Design review of a minibinder against an FkbM family methyltransferase

The site on this FkbM family methyltransferase from Rhodobacterales posed a problem of mixed chemistry. Its helices and loops placed arginines and glutamates near tryptophan and methionine, so a binder had to cover nonpolar surface while accommodating charges of both signs.

Target sequence: MARYEVHGVKLRVPGKAMNAGLRQALENGNYEWNERLALTRHVTPEDRVLDIGAGVGFISSIAAQAVGGAQVVSVEASPLLQEVLRSNLDDNGAQAARLVHAAVVPDSHDGETVTFAVTGAFWASALAGHETGKAEIVTVPAVKLSALLEAHQPTIVVMDVEGAEVEFCEQDWPACVRLLILEIHTSKYPPAVVKRIFDGFSAQGFTIMPWGTRGEVITLQRVYDESGAVLR

Starting binder, 87 residues: SAEALAKARAEIKAAMKELSKEAKAAVKKGSSKKAFKRVLKKLIRVIVNAPPPLKPFARRRADGLREELFDGYEKTFGVTLTLADDQ

Structure prediction before any mutation:
């Protein structure tokens, strides 16, 4: 179990989840840099944060420092990260944060599980990414995005879902979600899919927030009219 | 009431204008980390205390100021501004 401190957050990382790229990012302070910038630039104490793809709990721990642990929900599908995510949150004062050990799925998903291939280095499978090497089949619980949004009423959602963005952008998002920090994957889909993702969010009043958008981490703000209703 | 919201909007504008001066001073003087964080805390308080219909307005007014604070802090200290370091 490797230990790091990244921008004041104490992180334990399982050896099975470690690789050279991840180690360098943790040591350099570059681990999840873009998501951290987007969150810290916009979060306020009244926010409620839903962190989809929480990994080892870096972003969730930063969120908890800003809003308190009780206002943080951390979602992580990887069985490898279940215990360490809890431990890292606890070590950073986020004992009250709720953990959801499931893969987030669209409303169109049938069944109560997701089966996916875990490829490449363990860091890819453990931190919501995978690339090369032999595949291993993993089945994990599924949870609907709509159920998480309804149950927790987040004001900020941080989301890295590796291709499900298209289905999620076309579902209803409650008006309380004022900010979405979204990692898009332009190496995995053509510009037409990127356009569809932004069109789907735009139809629900989301538009780009330039300050907080960096690389493929896109910050979207919710636009409201003078009465406080979502501008469609 | 519409009159109450108009008054609150004007108060938010005035508060943000004062915070802009404080932010510029902090950047120019090479102020301590705590000085930058104090300005950010004041700015956040204006947003949090804004009436619900005016919270989007308060956030929009804060965007440039937050950017200036974060850029200035990063240039001065080489790390990203957060409230976590103080609280």

All structures, and all verdicts on whether binding rose, fell or held, were computed rather than measured. Each round altered the parent, meaning the best design up to that point. Substitution positions always refer to the binder.

1. The first round changed V to E at position 48 in helix 2, and R to W at position 59 and E to Y at position 74 in helix 3. V48 had grazed target P45 and E46, and E74 target W33, while R59 had formed a salt bridge with target E46 and rested against R178. The variant was predicted to bind far less tightly than the parent and was dropped. No reliable binding pose emerged. Losing the salt bridge and adding an acid near E46 may both have hurt.

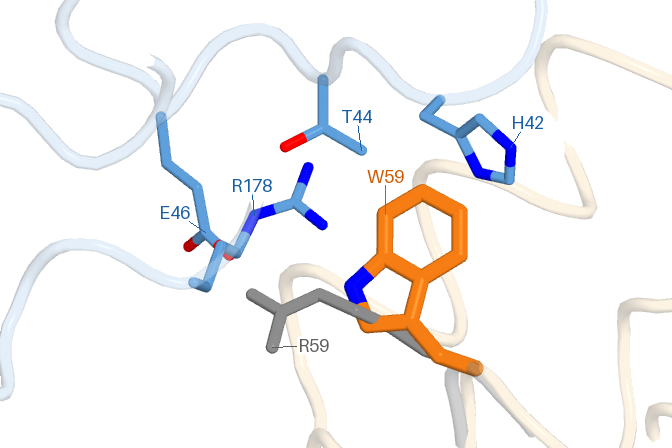
R to W at position 59, overlaid on the parent's pose, with the old side chain gray, the new one orange and target H42, T44, E46 and R178 blue. Only one of the repeated predictions is pictured each time, with dashes for its possible hydrogen bonds; a bond that most other predictions lack is treated as absent in the text.

2. This round changed D to Q at position 63 and F to W at position 70 in helix 3, and L to V at position 83 in the terminal loop. D63 had lain against target M209 and F70 against target T40 and R41, while L83 had no lasting contact. If tested, the variant would be expected to come out ahead, and it became the parent. Q63 and W70 kept the same partners, and V83 reached target A66. Removing a charge beside methionine may have helped, though this round could not apportion credit.

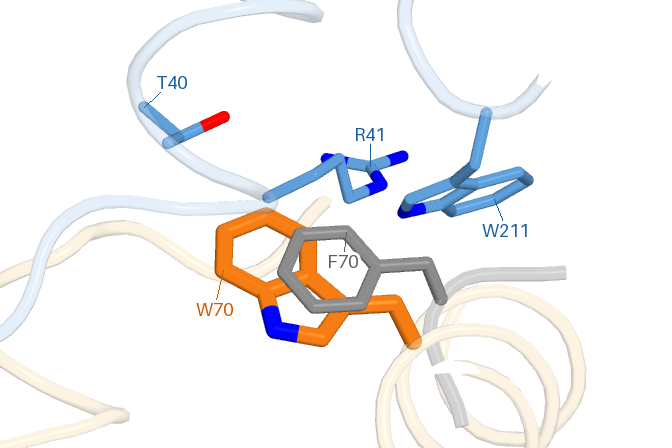
F to W at position 70, with target T40, R41 and W211.

3. The substitutions were I to Y at position 47 and V to S at position 48 in helix 2, and D to G at position 71 in helix 3. I47 had leaned on target T44, V48 had skimmed target P45 and E46, and D71 had brushed target R41 and W211. Together they were expected to lower affinity sharply, and the parent stood. The variant could not be placed with confidence. Crowding by tyrosine or a helix loosened by glycine could have been responsible.

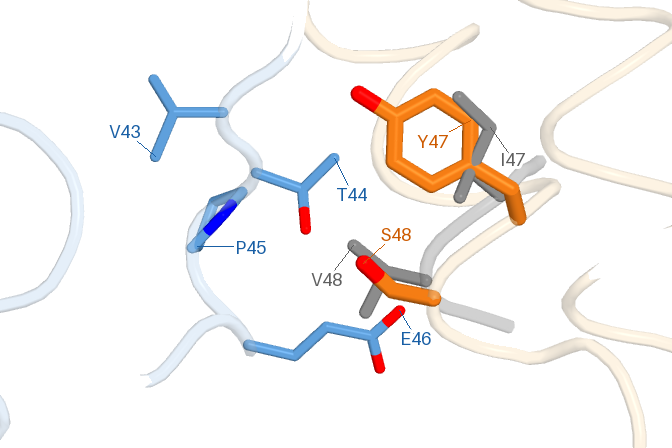
I to Y at position 47 and V to S at position 48, with target V43, T44, P45 and E46.

4. V to S at position 83 replaced the loop residue that touched target A66. Versus the parent, the variant was predicted to be about as good a binder, and V83 was kept. S83 lay against target Q65, and binder R66 gained contact with target W211. This position apparently accepted a small side chain of either polarity.

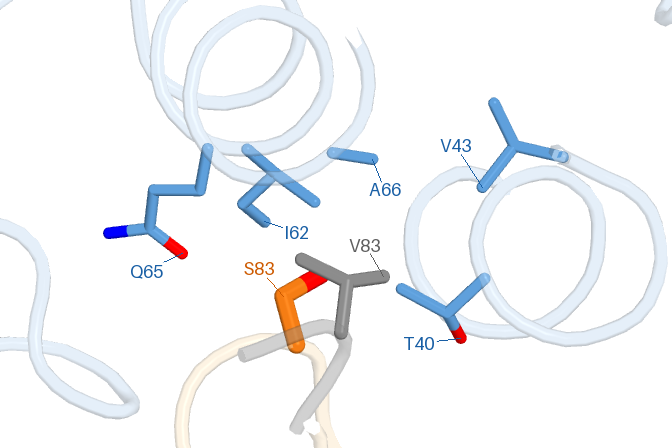
V to S at position 83, with target T40, V43, I62, Q65 and A66.

5. This round combined Q to E at position 63 and R to M at position 66 in helix 3 with L to A at position 81 in the loop. Q63 had touched target M209, and L81 had only just reached target R36. R66 had hydrogen bonded to the backbone of target R41 and V43 and rested on H42. The modelled complex held together far less tightly than the parent's, and none of the three was kept. No dependable pose was found. Methionine's side chain cannot donate those hydrogen bonds, a likely contributor.

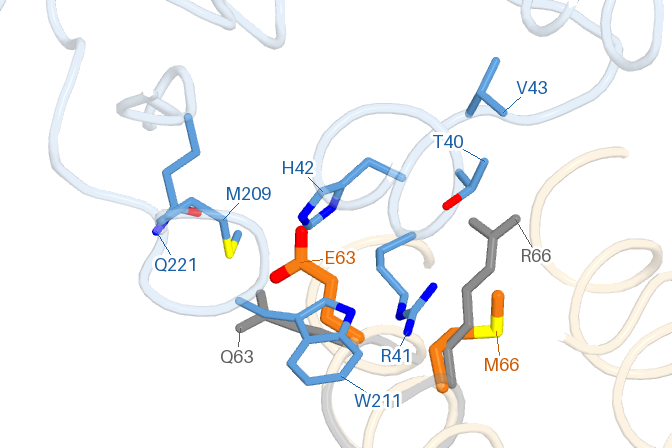
R to M at position 66 and Q to E at position 63, overlaid on the parent's pose, with target R41, H42, V43, M209 and W211.

6. R to G at position 66 removed the side chain that bonded to the backbone of target R41 and V43. In a test, this variant would be expected to fall far behind the parent, which was retained. Its placement on the target was uncertain. The lone substitution showed that this position mattered, probably through its hydrogen bonds, although glycine may also have weakened helix 3.

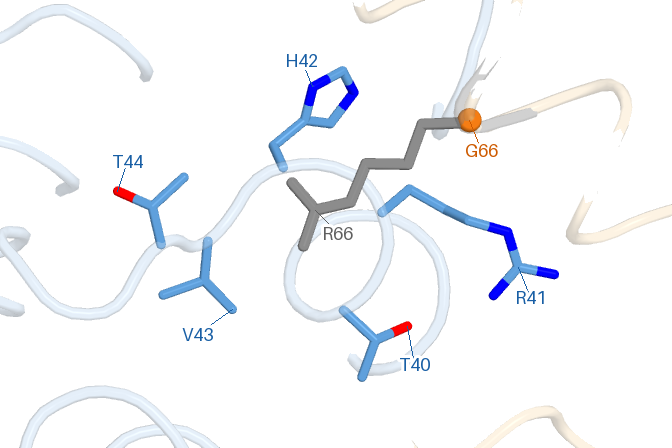
R to G at position 66, overlaid on the parent's pose, with target T40, R41, H42, V43 and T44.

7. R to K at position 59 exchanged one basic residue for another in helix 3, where R59 had lain against target R178 despite their like charges. The substitution was expected to reduce affinity greatly and was not kept. No convincing pose resulted. Positive charge alone seemed insufficient, perhaps because arginine's flat guanidinium group can stack on another arginine as lysine's amine cannot.

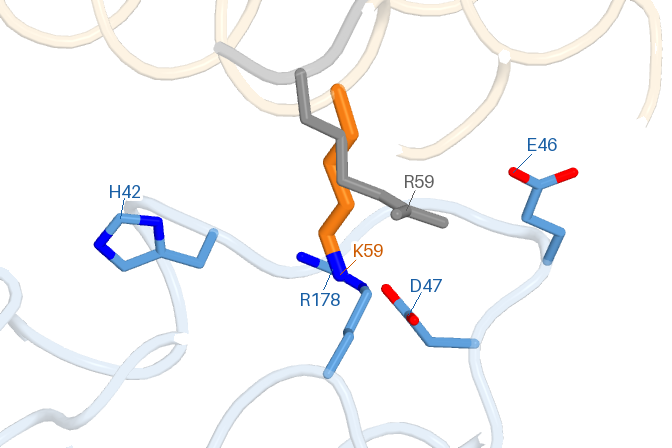
R to K at position 59, overlaid on the parent's pose, with target H42, E46, D47 and R178.

8. The substitutions were R to A at position 9 in helix 1, and Q to I at position 63 and E to D at position 67 in helix 3. R9 had grazed target E226, Q63 had touched target M209, and E67 had rested on target W211. Against the parent, the variant was predicted to be much the weaker binder and was set aside. It had no trustworthy pose to inspect. Branched isoleucine and short aspartate may have suited the helix or its packing poorly.

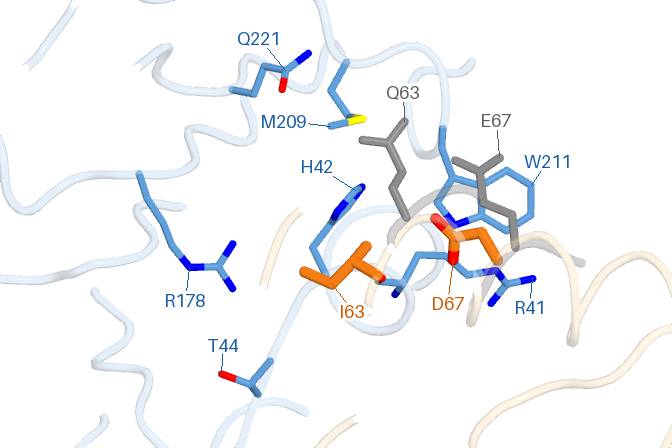
Q to I at position 63 and E to D at position 67, overlaid on the parent's pose, with target R41, H42, R178, M209 and W211.

9. D to P at position 71 altered a helix 3 residue in faint contact with target R41 and W211. The computed complex was far less tight than the parent's, so D71 stayed. No binding arrangement could be assigned confidently. Proline lacks the backbone hydrogen that a helix needs and probably distorted this part of the binding face.

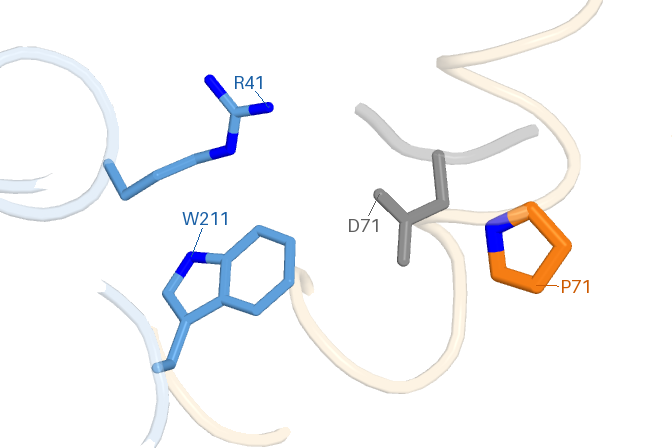
D to P at position 71, overlaid on the parent's pose, with target R41 and W211.

10. W to F at position 70 restored the starting residue where tryptophan had covered target T40 and R41. If tested, this variant should by prediction finish ahead of the parent, which it replaced. F70 kept both contacts and added target W211, which binder R66 also reached. The smaller ring seemed to fit better, suggesting that the gain in round 2 had come from position 63, position 83 or both.

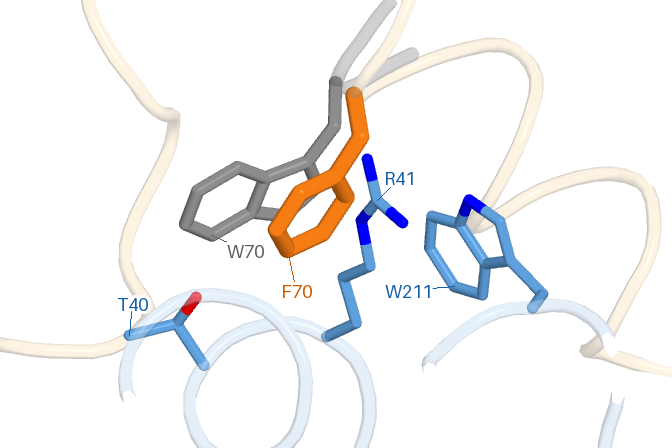
W to F at position 70, with target T40, R41 and W211.

11. R to E at position 66 came with F to T at position 70. R66 had hydrogen bonded to the target backbone from T40 through V43, and F70 had nestled against target T40, R41 and W211. The pair was expected to cut affinity severely and was discarded. The pose was unresolved. A carboxylate cannot donate hydrogen bonds to carbonyls and threonine covers less surface than a ring, so either could have contributed.

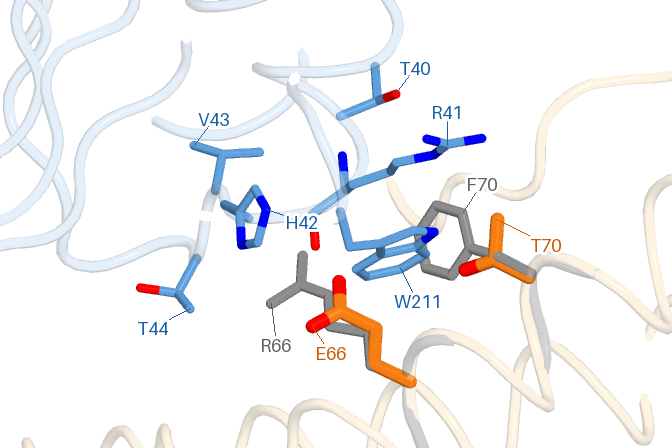
R to E at position 66 and F to T at position 70, overlaid on the parent's pose, with target T40 through T44 and W211.

12. This round changed I to D at position 44 in helix 2 and D to I at position 86 in the terminal loop. I44 had touched target P45, and D86 had no consistent partner. Versus the parent, the variant was the stronger predicted binder, and both substitutions were carried forward. Binder D44 still touched P45, and I86 remained unengaged. Binder V83 gained target T40, I62 and Q65, while binder V48 lost target E46 and binder R66 lost target H42. The loop may have settled better, but contacts at the substituted positions did not explain the gain.

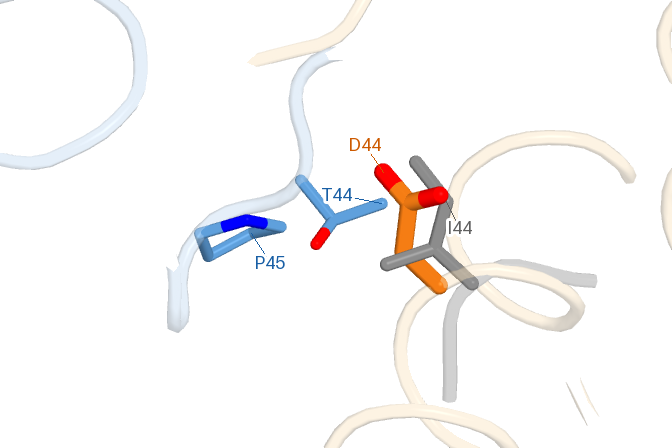
I to D at position 44, with target T44 and P45.

13. R to Y at position 66 replaced a side chain that by then bonded to the backbone of target R41 and lay against W211. The complex was modelled as binding far less tightly, leaving the parent in place. No pose was reliable. Tyrosine's rigid ring probably could not bring its hydroxyl to where arginine had donated its hydrogen bond.

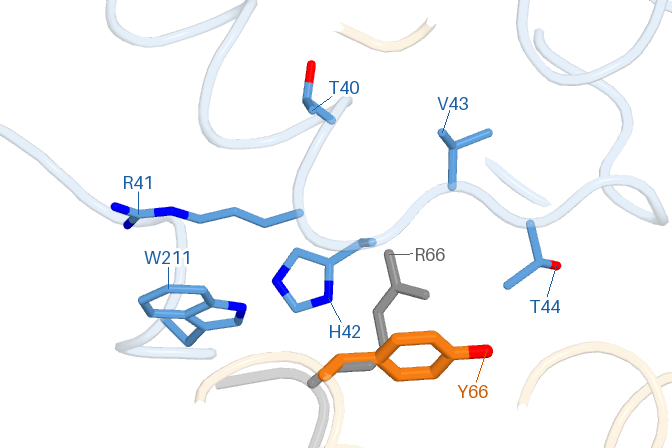
R to Y at position 66, with target T40 through T44 and W211.

14. The substitutions were I to Q at position 47, E to K at position 67 and F to I at position 70. I47 had skimmed target T44 and E46, E67 had rested on target W211, and F70 had spanned target T40, R41 and W211. If tested, the variant would be expected to trail far behind, and it was not adopted. Q47 and K67 kept the earlier contacts, but I70 held only W211. Binder V48 gained target E46, and binder T82 gained target H7. Losing the ring's cover of T40 and R41 was the likeliest cause, though it was not isolated.

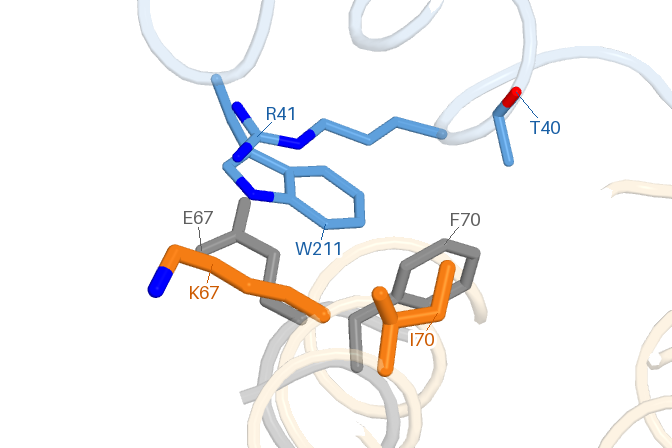
F to I at position 70 and E to K at position 67, with target T40, R41 and W211.

15. This round changed Q to Y at position 63, R to K at position 66 and E to K at position 67. Q63 had touched target M209, R66 had bonded to the backbone of target R41, and both R66 and E67 had lain on target W211. The set was expected to raise affinity and was adopted. Y63 reached both M209 and W211, K66 preserved the backbone bond, and both lysines rested on W211, while binder D44 lost target P45. Wider aromatic packing plausibly helped, with lysine supplying a flexible, positively charged donor that the other replacements at position 66 had lacked.

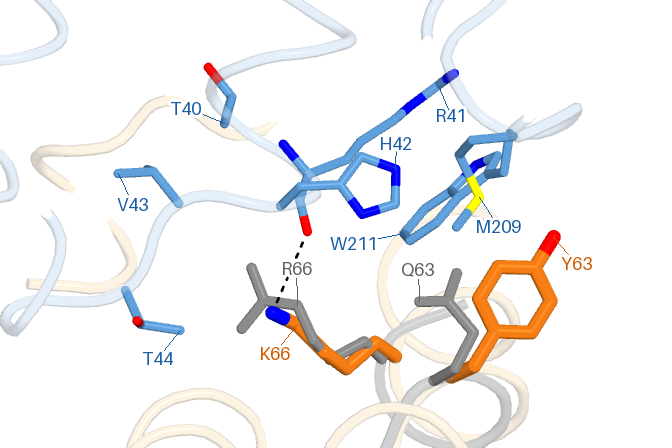
R to K at position 66 and Q to Y at position 63, with target T40 through T44, M209 and W211.

The round 15 design was the best overall and was predicted to bind far better than the start. It differed by carrying D44, Y63, K66, K67, V83 and I86.

Final binder: SAEALAKARAEIKAAMKELSKEAKAAVKKGSSKKAFKRVLKKLDRVIVNAPPPLKPFARRRAYGLKKELFDGYEKTFGVTLTVADIQ

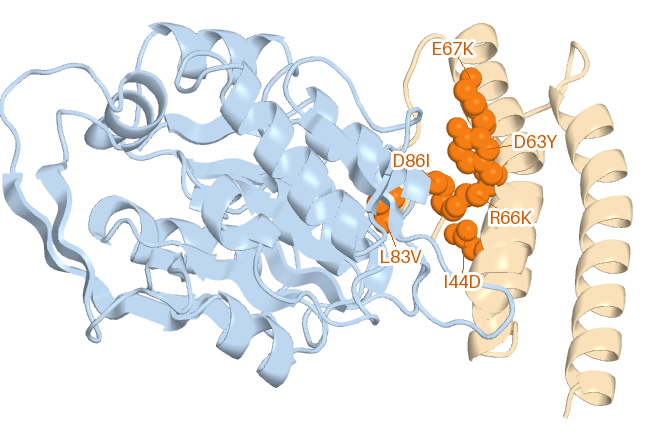
The final complex, with the target pale blue, the binder pale orange and side chains that differ from the start as orange spheres.

The predictions favored an interface carried by binder helix 3. Position 66 called for a long, basic donor, R or K, directed at the backbone of target R41. Position 59 preferred R to K beside target R178, and in the final design it joined binder K55 in salt bridges to target E46. F suited position 70 better than W, spanning target T40, R41 and W211. Y63 and K67 completed the cover of target M209 and W211, although neither was assessed alone. In the binder's loop, T80 hydrogen bonded to target R36, and position 83 accepted V or S. The predictions argued against replacing R59, giving up the basic residue at position 66 or putting proline or glycine into helix 3, and, less directly, against losing the aromatic ring at position 70.